# Side-chain swaps in a minibinder against a Sphingobacterium HPt protein

The target was an HPt domain-containing protein from Sphingobacterium: MIYQIIKPEIIQSAMMNNVEMIKQFLELYLLHTPLDFEKLTQAVSKKNKVDIAHYAHHIKPTMEYIGASEMRINFQELETLAKSDVLVEELEDTFTTIGKQFDLLMTELQSYLESLP

The starting design was a 94-residue minibinder: MMKKILKALLVLIKKLKKNPDHEKKMGLFAILFDIYLAEQRGGDPEEKAEEIANSDSEEGELLRFVVEEFKEEYGVDSVEDFLEKIEEIVEEFQ

This is the structural model for those sequences.
């Protein structure tokens, strides 16, 4: 197993092993997803539960495209907690876990992109 | 049939290569993955594509918009017509 978070097989199968299209997808994902994650990070910093739920909901399905099943579950938990009556301080452990996963995810996606001919 | 749908979406994404609208390209990839994952989970990919095309979602709006842009080139009048002509579109780009 080369990667801990991503499953390149999902990406490869969805794009019928078209390397040019795989590269375009990865470049777009690497460009857009950190911007969305930064918006979530700012929402947590500002203790804005409406925005936390919104950005967690927005990012969540994109985890499935790259096979990050555990991250999808954690984004769902964050969204659920943000919509509940709990204080933002009670979301911090889930968000910290997601943040560590996100850093590794970006590293893995960049490595996968660089591995393509 | 699943391979034909995926090929048609990849052709449309490639056609938008000359258009640098990254948000539209990312949205088309999202539609492609949503259809692919539905099939992997035992669903009908054509039914998923029709569900998206008939939805009020941003994905539905995007799919309908792209079909309209290719309307004259491929002789399609709707997303439903596009799905019926997928085989012809894919063969043209083989």
């Amino acid at each position: 197993m080369i990667y801990q978070i991503i499953k390149p097989e999902i990406i490869q199968s969805a794009m019928m092993n078209n390397v040019e299209m795989i590269k375009q997808f990865l470049e777009l994902y690497l460009l857009h997803t950190p911007l969305d994650f930064e918006k979530l990070t700012q929402a947590v910093s500002k203790k804005n539960k409406v925005d936390i739920a919104h950005y967690a909901h927005h990012i969540k399905p994109t985890m499935e495209y790259i096979g990050a099943s555990e991250m999808r579950i954690n984004f769902q938990e964050l969204e659920t907690l943000a919509k509940s009556d709990v204080l933002v301080e009670e979301l911090e452990d889930t968000f910290t876990t997601i943040g560590k996963q996100f850093d590794l995810l970006m590293t893995e996606l960049q490595s996968y992109l660089e591995s393509l001919p | 049939m699943m391979k034909k749908i995926l090929k048609a979406l990849l052709v449309l994404i490639k056609k938008l290569k000359k258009n640098p609208d990254h948000e539209k390209k990312m949205g088309l990839f999202a539609i492609l993955f949503d259809i692919y994952l539905a099939e992997q989970r035992g669903g009908d990919p054509e039914e998923k594509a029709e569900e998206i095309a008939n939805s009020d979602s941003e994905e539905g709006e995007l799919l309908r918009f792209v079909v309209e842009e290719f309307k004259e080139e491929y002789g399609v009048d709707s997303v439903e017509d596009f799905l019926e002509k997928i085989e012809e579109i894919v063969e043209e780009f083989q």

The site was mostly helical and largely hydrophobic. Target Met15, Met21, Phe25, Leu28 and Tyr65 offered a greasy surface, with Met16 on a loop and Gln24, His32 and Glu64 supplying polar groups.

The binder's first helix lay against the methionines. Its second helix placed Met26, Phe29 and Phe33 around target Phe25, while binder Asp34 hydrogen-bonded to target Tyr65 and binder Arg41 formed a salt bridge with target Glu64.

All structures and binding outcomes here were computed, and none was measured. Each candidate was made by swapping binder residues in the working design, the best so far, and was compared with it.

## 1. K25R and A30M

The predicted interaction suffered badly with K25R and A30M. On helix 2, Lys25 had rested on target Leu28 and Ala30 on target Tyr65. The candidate could not be placed reliably on the target, so there were no new contacts to explain the loss, and the starting design stayed.

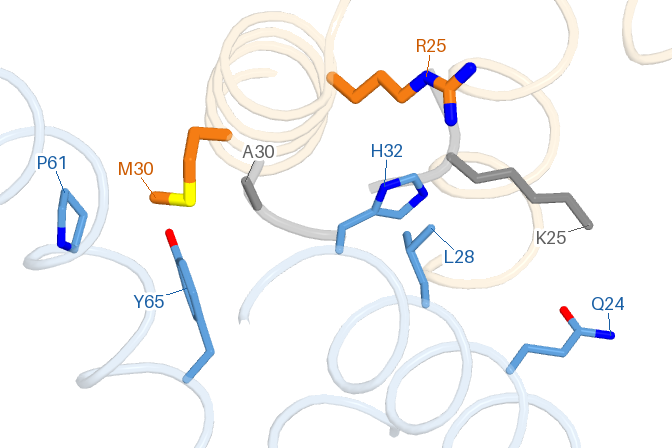
A30M and K25R, old side chains in gray and new in orange, with target Gln24, Leu28, His32, Pro61 and Tyr65 in blue. The close-ups each come from a single predicted structure, whose polar contacts are dashed; the text goes by what most predictions agree on, which may be fewer bonds.

## 2. L6I and F33Y

Predicted affinity was severely compromised by L6I and F33Y. Binder Leu6 had touched target Met16, and binder Phe33 had nestled among target Ile11, Ala14, Met15, Phe25 and Tyr65. A hydroxyl may be costly to bury there, but no dependable pose emerged and either swap could have been responsible.

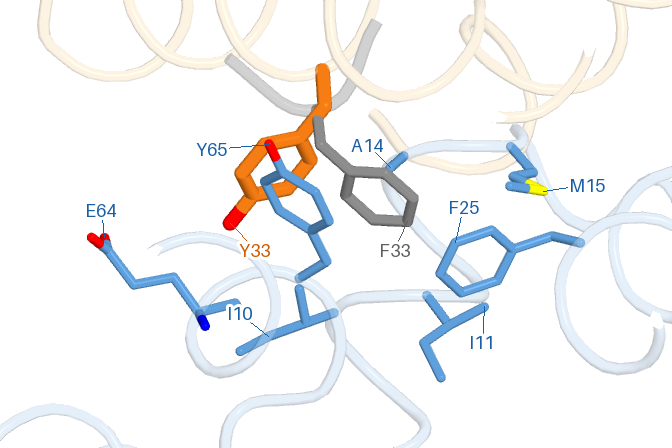
F33Y laid onto the earlier design's pose, near target Ile11, Ala14, Met15, Phe25 and Tyr65.

## 3. K3F and F29Q

For K3F and F29Q, the consequence was much weaker modelled binding. Lys3, in the binder's opening loop, had met target Met16, while binder Phe29 had spanned target Met15, Met21, Gln24, Phe25 and Leu28. The new arrangement was uncertain, though trading that ring for a polar amide plausibly sacrificed central packing.

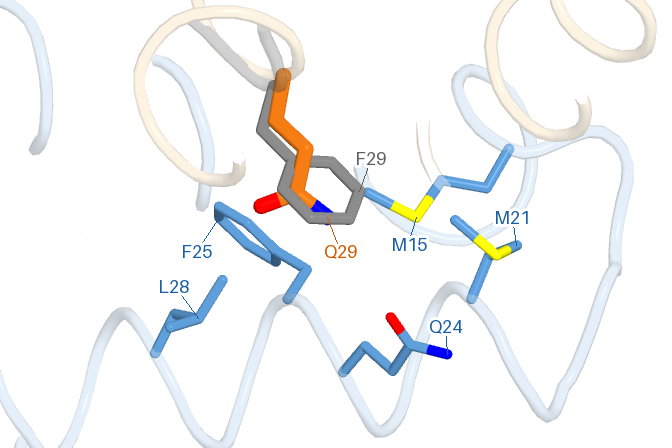
F29Q laid onto the earlier design's pose, among target Met15, Met21, Gln24, Phe25 and Leu28.

## 4. K25H and F29M

With K25H and F29M, the binder was expected to bind far worse. Methionine kept position 29 hydrophobic but lacked the flat face that had met target Phe25 and its neighbors, and histidine lacked the long stem that had lain on target Leu28. Without a trustworthy complex, both explanations remained guesses.

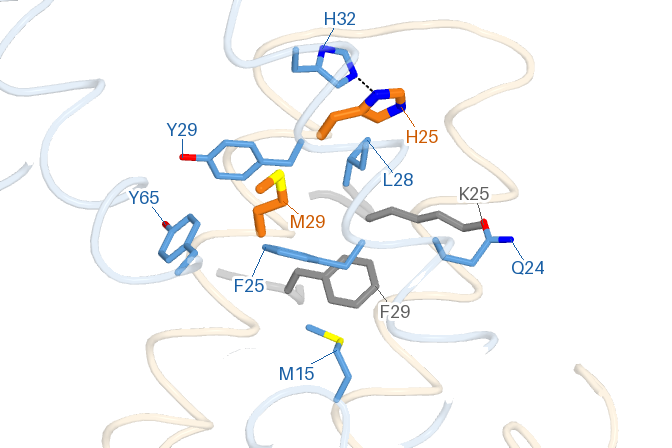
F29M and K25H with target Met15, Gln24, Phe25, Leu28 and nearby residues.

## 5. A30M and L32Y

The effect of A30M and L32Y on predicted binding was favorable. Where Ala30 had simply touched target Tyr65, Met30 also reached target Thr62 and made a backbone hydrogen bond with Tyr65. Binder Tyr32 kept leucine's contact with target Ala14, hydrogen-bonded to its backbone and extended to target Met15.

Elsewhere, binder Glu23 and Met26 picked up target His32, and helix 1 traded some methionine contacts. The longer side chains probably covered the site more fully, though neither could be credited alone. This became the working design.

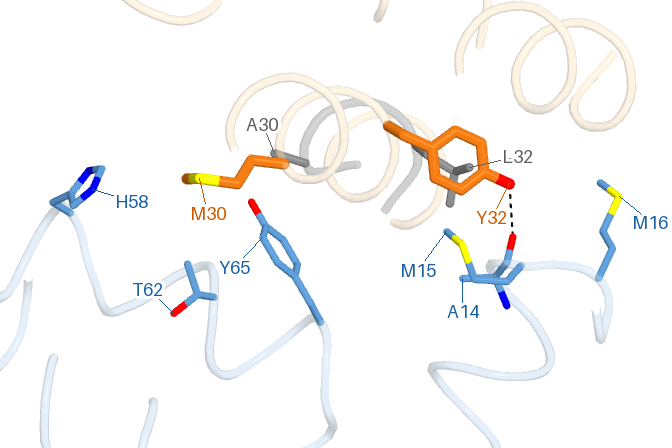
L32Y and A30M with target Ala14, Met15, Met16, His58, Thr62 and Tyr65.

## 6. L9D and M26Q

The modelled interaction suffered heavily under L9D and M26Q. Binder Leu9 had leaned on target Met21, and binder Met26 on target Leu28, Tyr29 and His32. No convincing placement was found. Both swaps put polar groups where hydrophobic ones had packed, which probably made shedding water more costly.

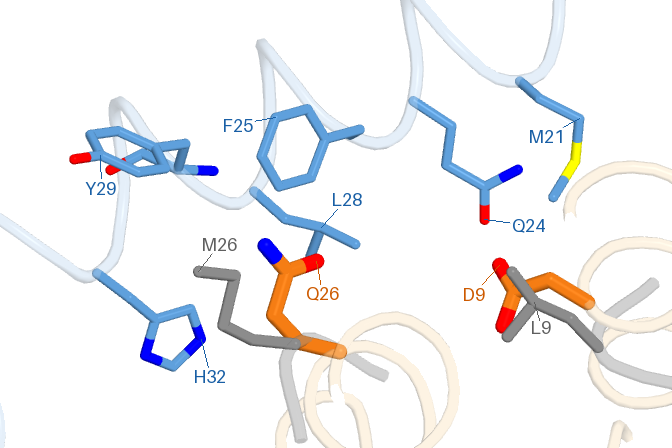
M26Q and L9D laid onto the earlier design's pose, near target Met21, Leu28, Tyr29 and His32.

## 7. I13K and M26I

Computed affinity fell sharply with I13K and M26I. Binder Ile13 had only grazed target Gln24, and the lysine hydrogen-bonded to it. Binder Ile26 kept target Leu28 and His32 but exchanged Tyr29 for Phe25. These contacts hardly explained so large a loss; a charge near the methionines or a beta-branched residue in helix 2 may have fitted poorly.

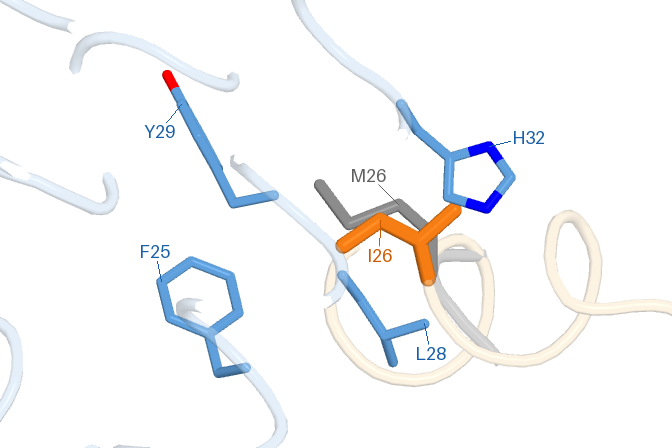
M26I with target Phe25, Leu28, Tyr29 and His32.

## 8. Y32V and L37E

After Y32V and L37E, predicted binding worsened greatly. Binder Val32 lost the hydrogen bond to target Ala14 and scarcely reached Ala14 or Met15. Binder Leu37 had covered target Glu64 and Tyr65, whereas the glutamate put a negative charge beside Glu64. Repulsion was a likely contributor, perhaps compounded by the thinner packing.

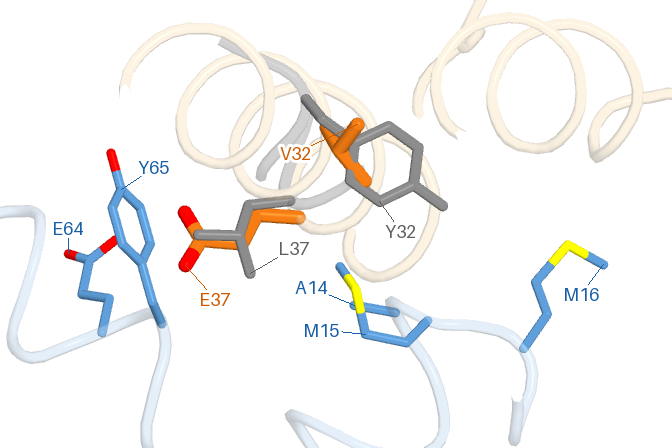
Y32V and L37E with target Ala14, Met15, Met16, Glu64 and Tyr65.

## 9. K15F and K25R

With K15F and K25R, the binder was predicted to bind better. Arg25 preserved the packing against target Leu28 and added a hydrogen bond to target Gln24. Binder position 15 had no persistent target contact before or after, but contacts with target Met16 and Met21 were reshuffled, so an indirect contribution was possible.

Both swaps were carried forward. The working design now held K25R and A30M, the pair that had fared so poorly in candidate 1, which suggested that their effect depended on the surrounding sequence.

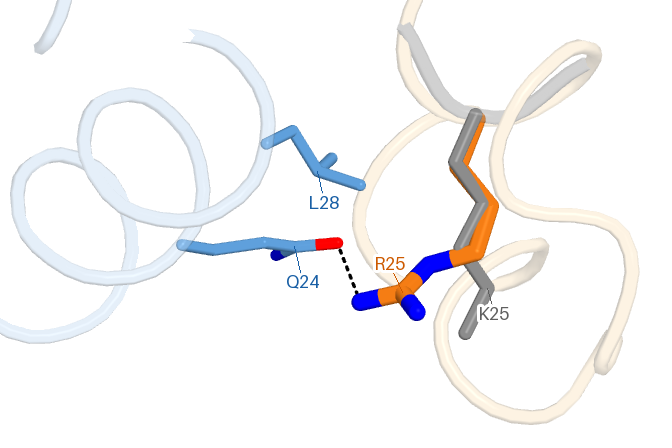
K25R with target Gln24 and Leu28.

## 10. M26L and Y32T

The computed effect of M26L and Y32T was roughly neutral. Binder Leu26 held target Leu28 and His32 and met Phe25 in place of Tyr29. Binder Thr32 retained target Met15 but gave up Ala14 and its hydrogen bond. That bond was apparently dispensable here, perhaps offset by new contacts from binder Lys3, Leu6 and Lys7 to target Met16. Neither swap was kept.

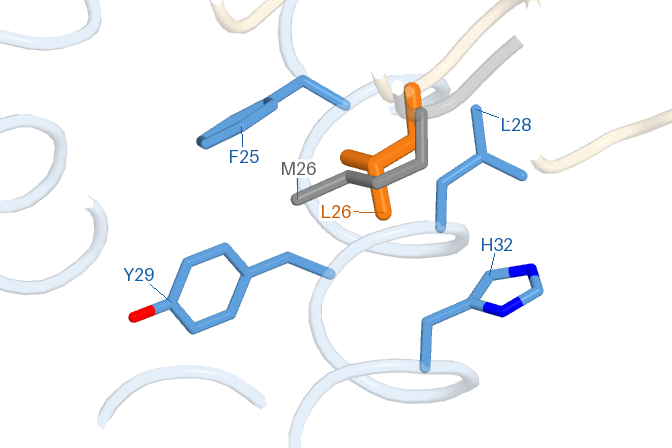
M26L with target Phe25, Leu28, Tyr29 and His32.

## 11. H22D and D34Y

The predicted interaction suffered with H22D and D34Y. Binder His22 had lain against target Leu28, Leu31 and His32, with a backbone hydrogen bond to the last, and the short aspartate made only glancing contact. Binder Tyr34 lost aspartate's hydrogen bond to target Tyr65 and hardly reached that ring. Either loss could have accounted for the decline.

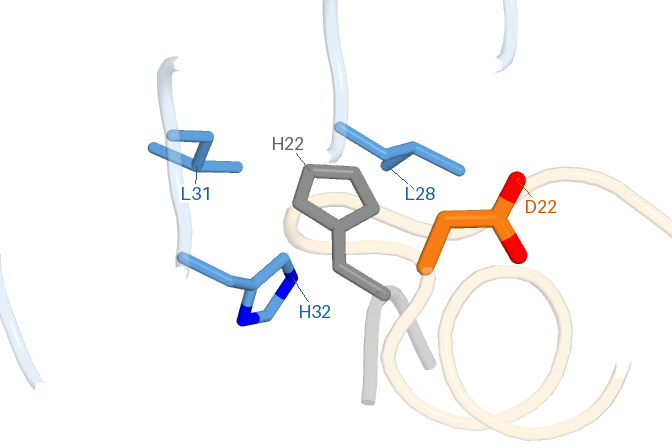
H22D with target Leu28, Leu31 and His32.

## 12. K17L and A38I

Predicted affinity improved with K17L and A38I. Leu17, on helix 1, sat against target Gln24 as the lysine had, and binder position 38 had no lasting target contact either way. Binder Leu10 gained target Met15, and binder His22 added a hydrogen bond to target His32 while leaving Leu28; binder Arg25 lost its bond to Gln24.

The direct contacts did not explain the gain, which may have come from subtle repacking of the helices. Both swaps entered the working design.

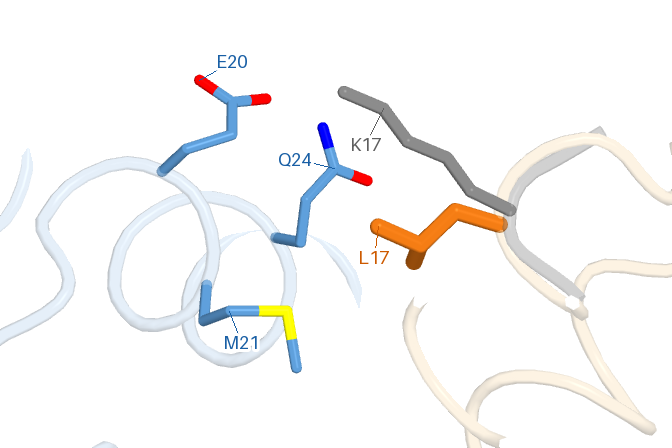
K17L with target Glu20, Met21 and Gln24.

## 13. H22T and E23Y

Under H22T and E23Y, modelled binding held about level. Binder Thr22 reproduced histidine's packing and hydrogen bonds at target Leu31 and His32 and also touched Leu28. Binder Tyr23 rested on target His32 as the glutamate had. The replacements seemed to do much the same job, and the working design was unchanged.

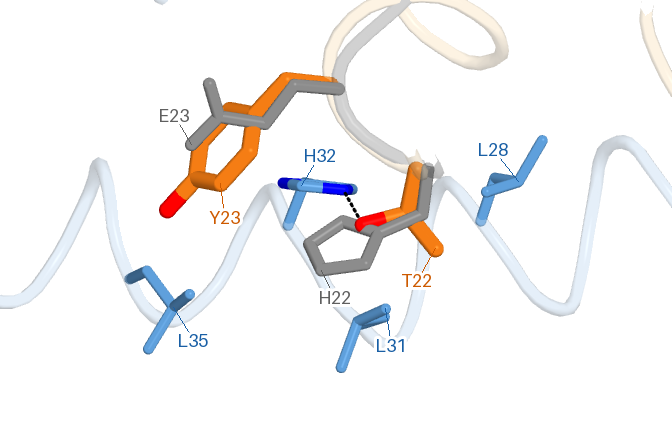
H22T and E23Y with target Leu28, Leu31, His32 and Leu35.

## 14. L17K and R25L

With L17K and R25L, the binder was expected to bind less well. The restored Lys17 only brushed target Gln24, while Leu25 maintained arginine's contact with target Leu28. Binder Leu10 came away from target Met15 and Met16, and binder His22 lost a hydrogen bond to target His32, although binder Tyr36 gained one to target Ser13. The result fitted a preference for leucine at 17 without isolating it.

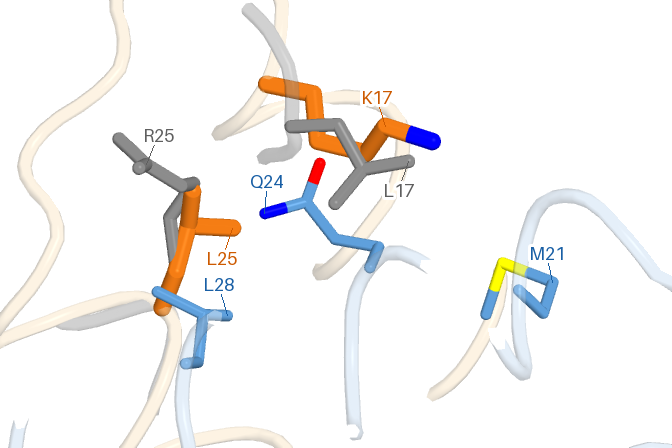
R25L and L17K with target Met21, Gln24 and Leu28.

## 15. F29I and Y32W

The effect of F29I and Y32W on predicted binding was strongly detrimental. Binder Trp32 preserved tyrosine's packing and its hydrogen bond to target Ala14. Binder Ile29, however, kept only target Phe25, giving up Met15, Met21, Gln24 and Leu28. That pointed to the missing phenyl ring, in line with the earlier glutamine and methionine candidates.

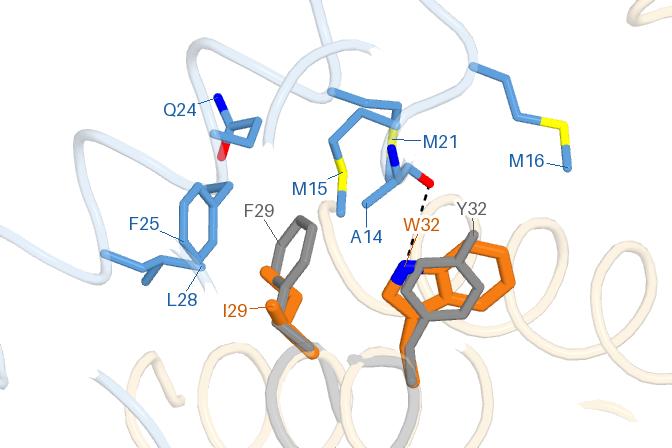
F29I and Y32W with target Ala14, Met15, Met21, Gln24, Phe25 and Leu28.

## 16. H22R and E23I

The computed interaction was essentially unaffected by H22R and E23I. Binder Arg22 lay along target Leu28 and Leu31 and, of histidine's links to target His32, kept just the backbone hydrogen bond. Binder Ile23 largely withdrew from His32. This end of helix 2 appeared tolerant, but the swaps were not adopted.

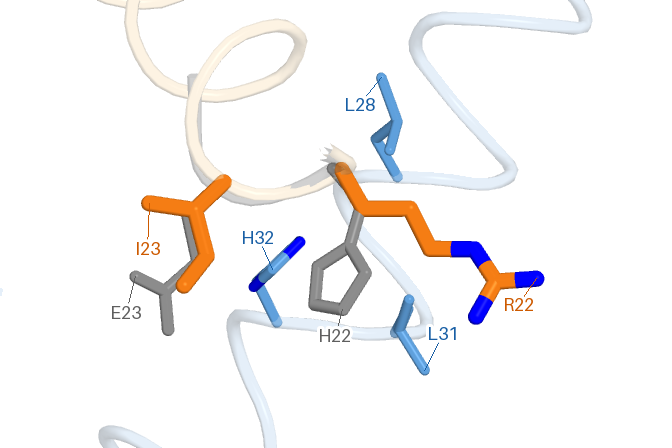
H22R and E23I with target Leu28, Leu31 and His32.

## 17. F33A and Y36F

Modelled affinity was badly compromised by F33A and Y36F. Binder Phe33 had engaged target Ala14, Met15, Phe25 and Tyr65, whereas the alanine met only Thr62 and Tyr65. Binder Phe36 kept target Ala14 but exchanged Ser13 for Tyr65. Binder Met30 also lost its hold on Tyr65, and binder Arg41 came near the like charge of target Arg72. The interface seemed to have shifted, plausibly because removing the ring at 33 left a hollow.

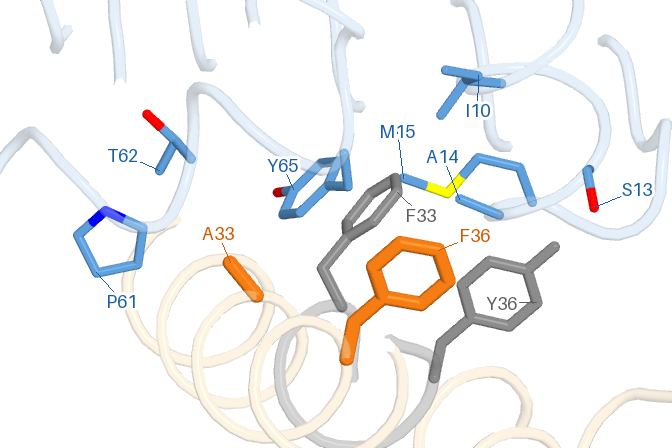
F33A and Y36F with target Ser13, Ala14, Met15, Thr62 and Tyr65.

## The final design and what the target wants

The best design was candidate 12, which carried K15F, K17L, K25R, A30M, L32Y and A38I and was predicted to bind far better than the start: MMKKILKALLVLIKFLLKNPDHEKRMGLFMIYFDIYLIEQRGGDPEEKAEEIANSDSEEGELLRFVVEEFKEEYGVDSVEDFLEKIEEIVEEFQ

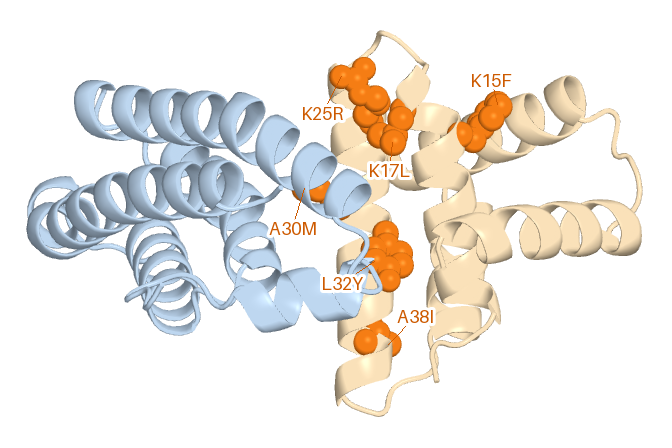
The whole final complex, with the target in pale blue, the binder in pale orange and side chains that differ from the start as orange spheres.

The predictions favored an interface carried by binder helix 2, with phenylalanines at 29 and 33 covering target Met15 and Phe25. Every candidate that replaced either fared far worse, though always alongside a second swap. Around them, the favored designs had methionine or leucine at 26, methionine at 30 against target Tyr65, and tyrosine at 32 against target Ala14, with threonine tolerated there in one pairing.

Toward the edges, they kept binder Asp34 bonded to target Tyr65, binder Leu37 and Arg41 at target Glu64, and binder Arg25 on target Leu28. Helix 1 contributed hydrophobic side chains, with Leu10 and Ile13 on the target's methionines and Leu17 beside its Gln24. Binder position 22 accepted histidine, threonine or arginine, all of which kept the backbone hydrogen bond with target His32, and position 23 was similarly permissive.

The predictions argued against shrinking the central rings or making them polar, against polar or charged replacements at binder positions 9, 13 and 26, and against acids at 22 or at 37, next to target Glu64.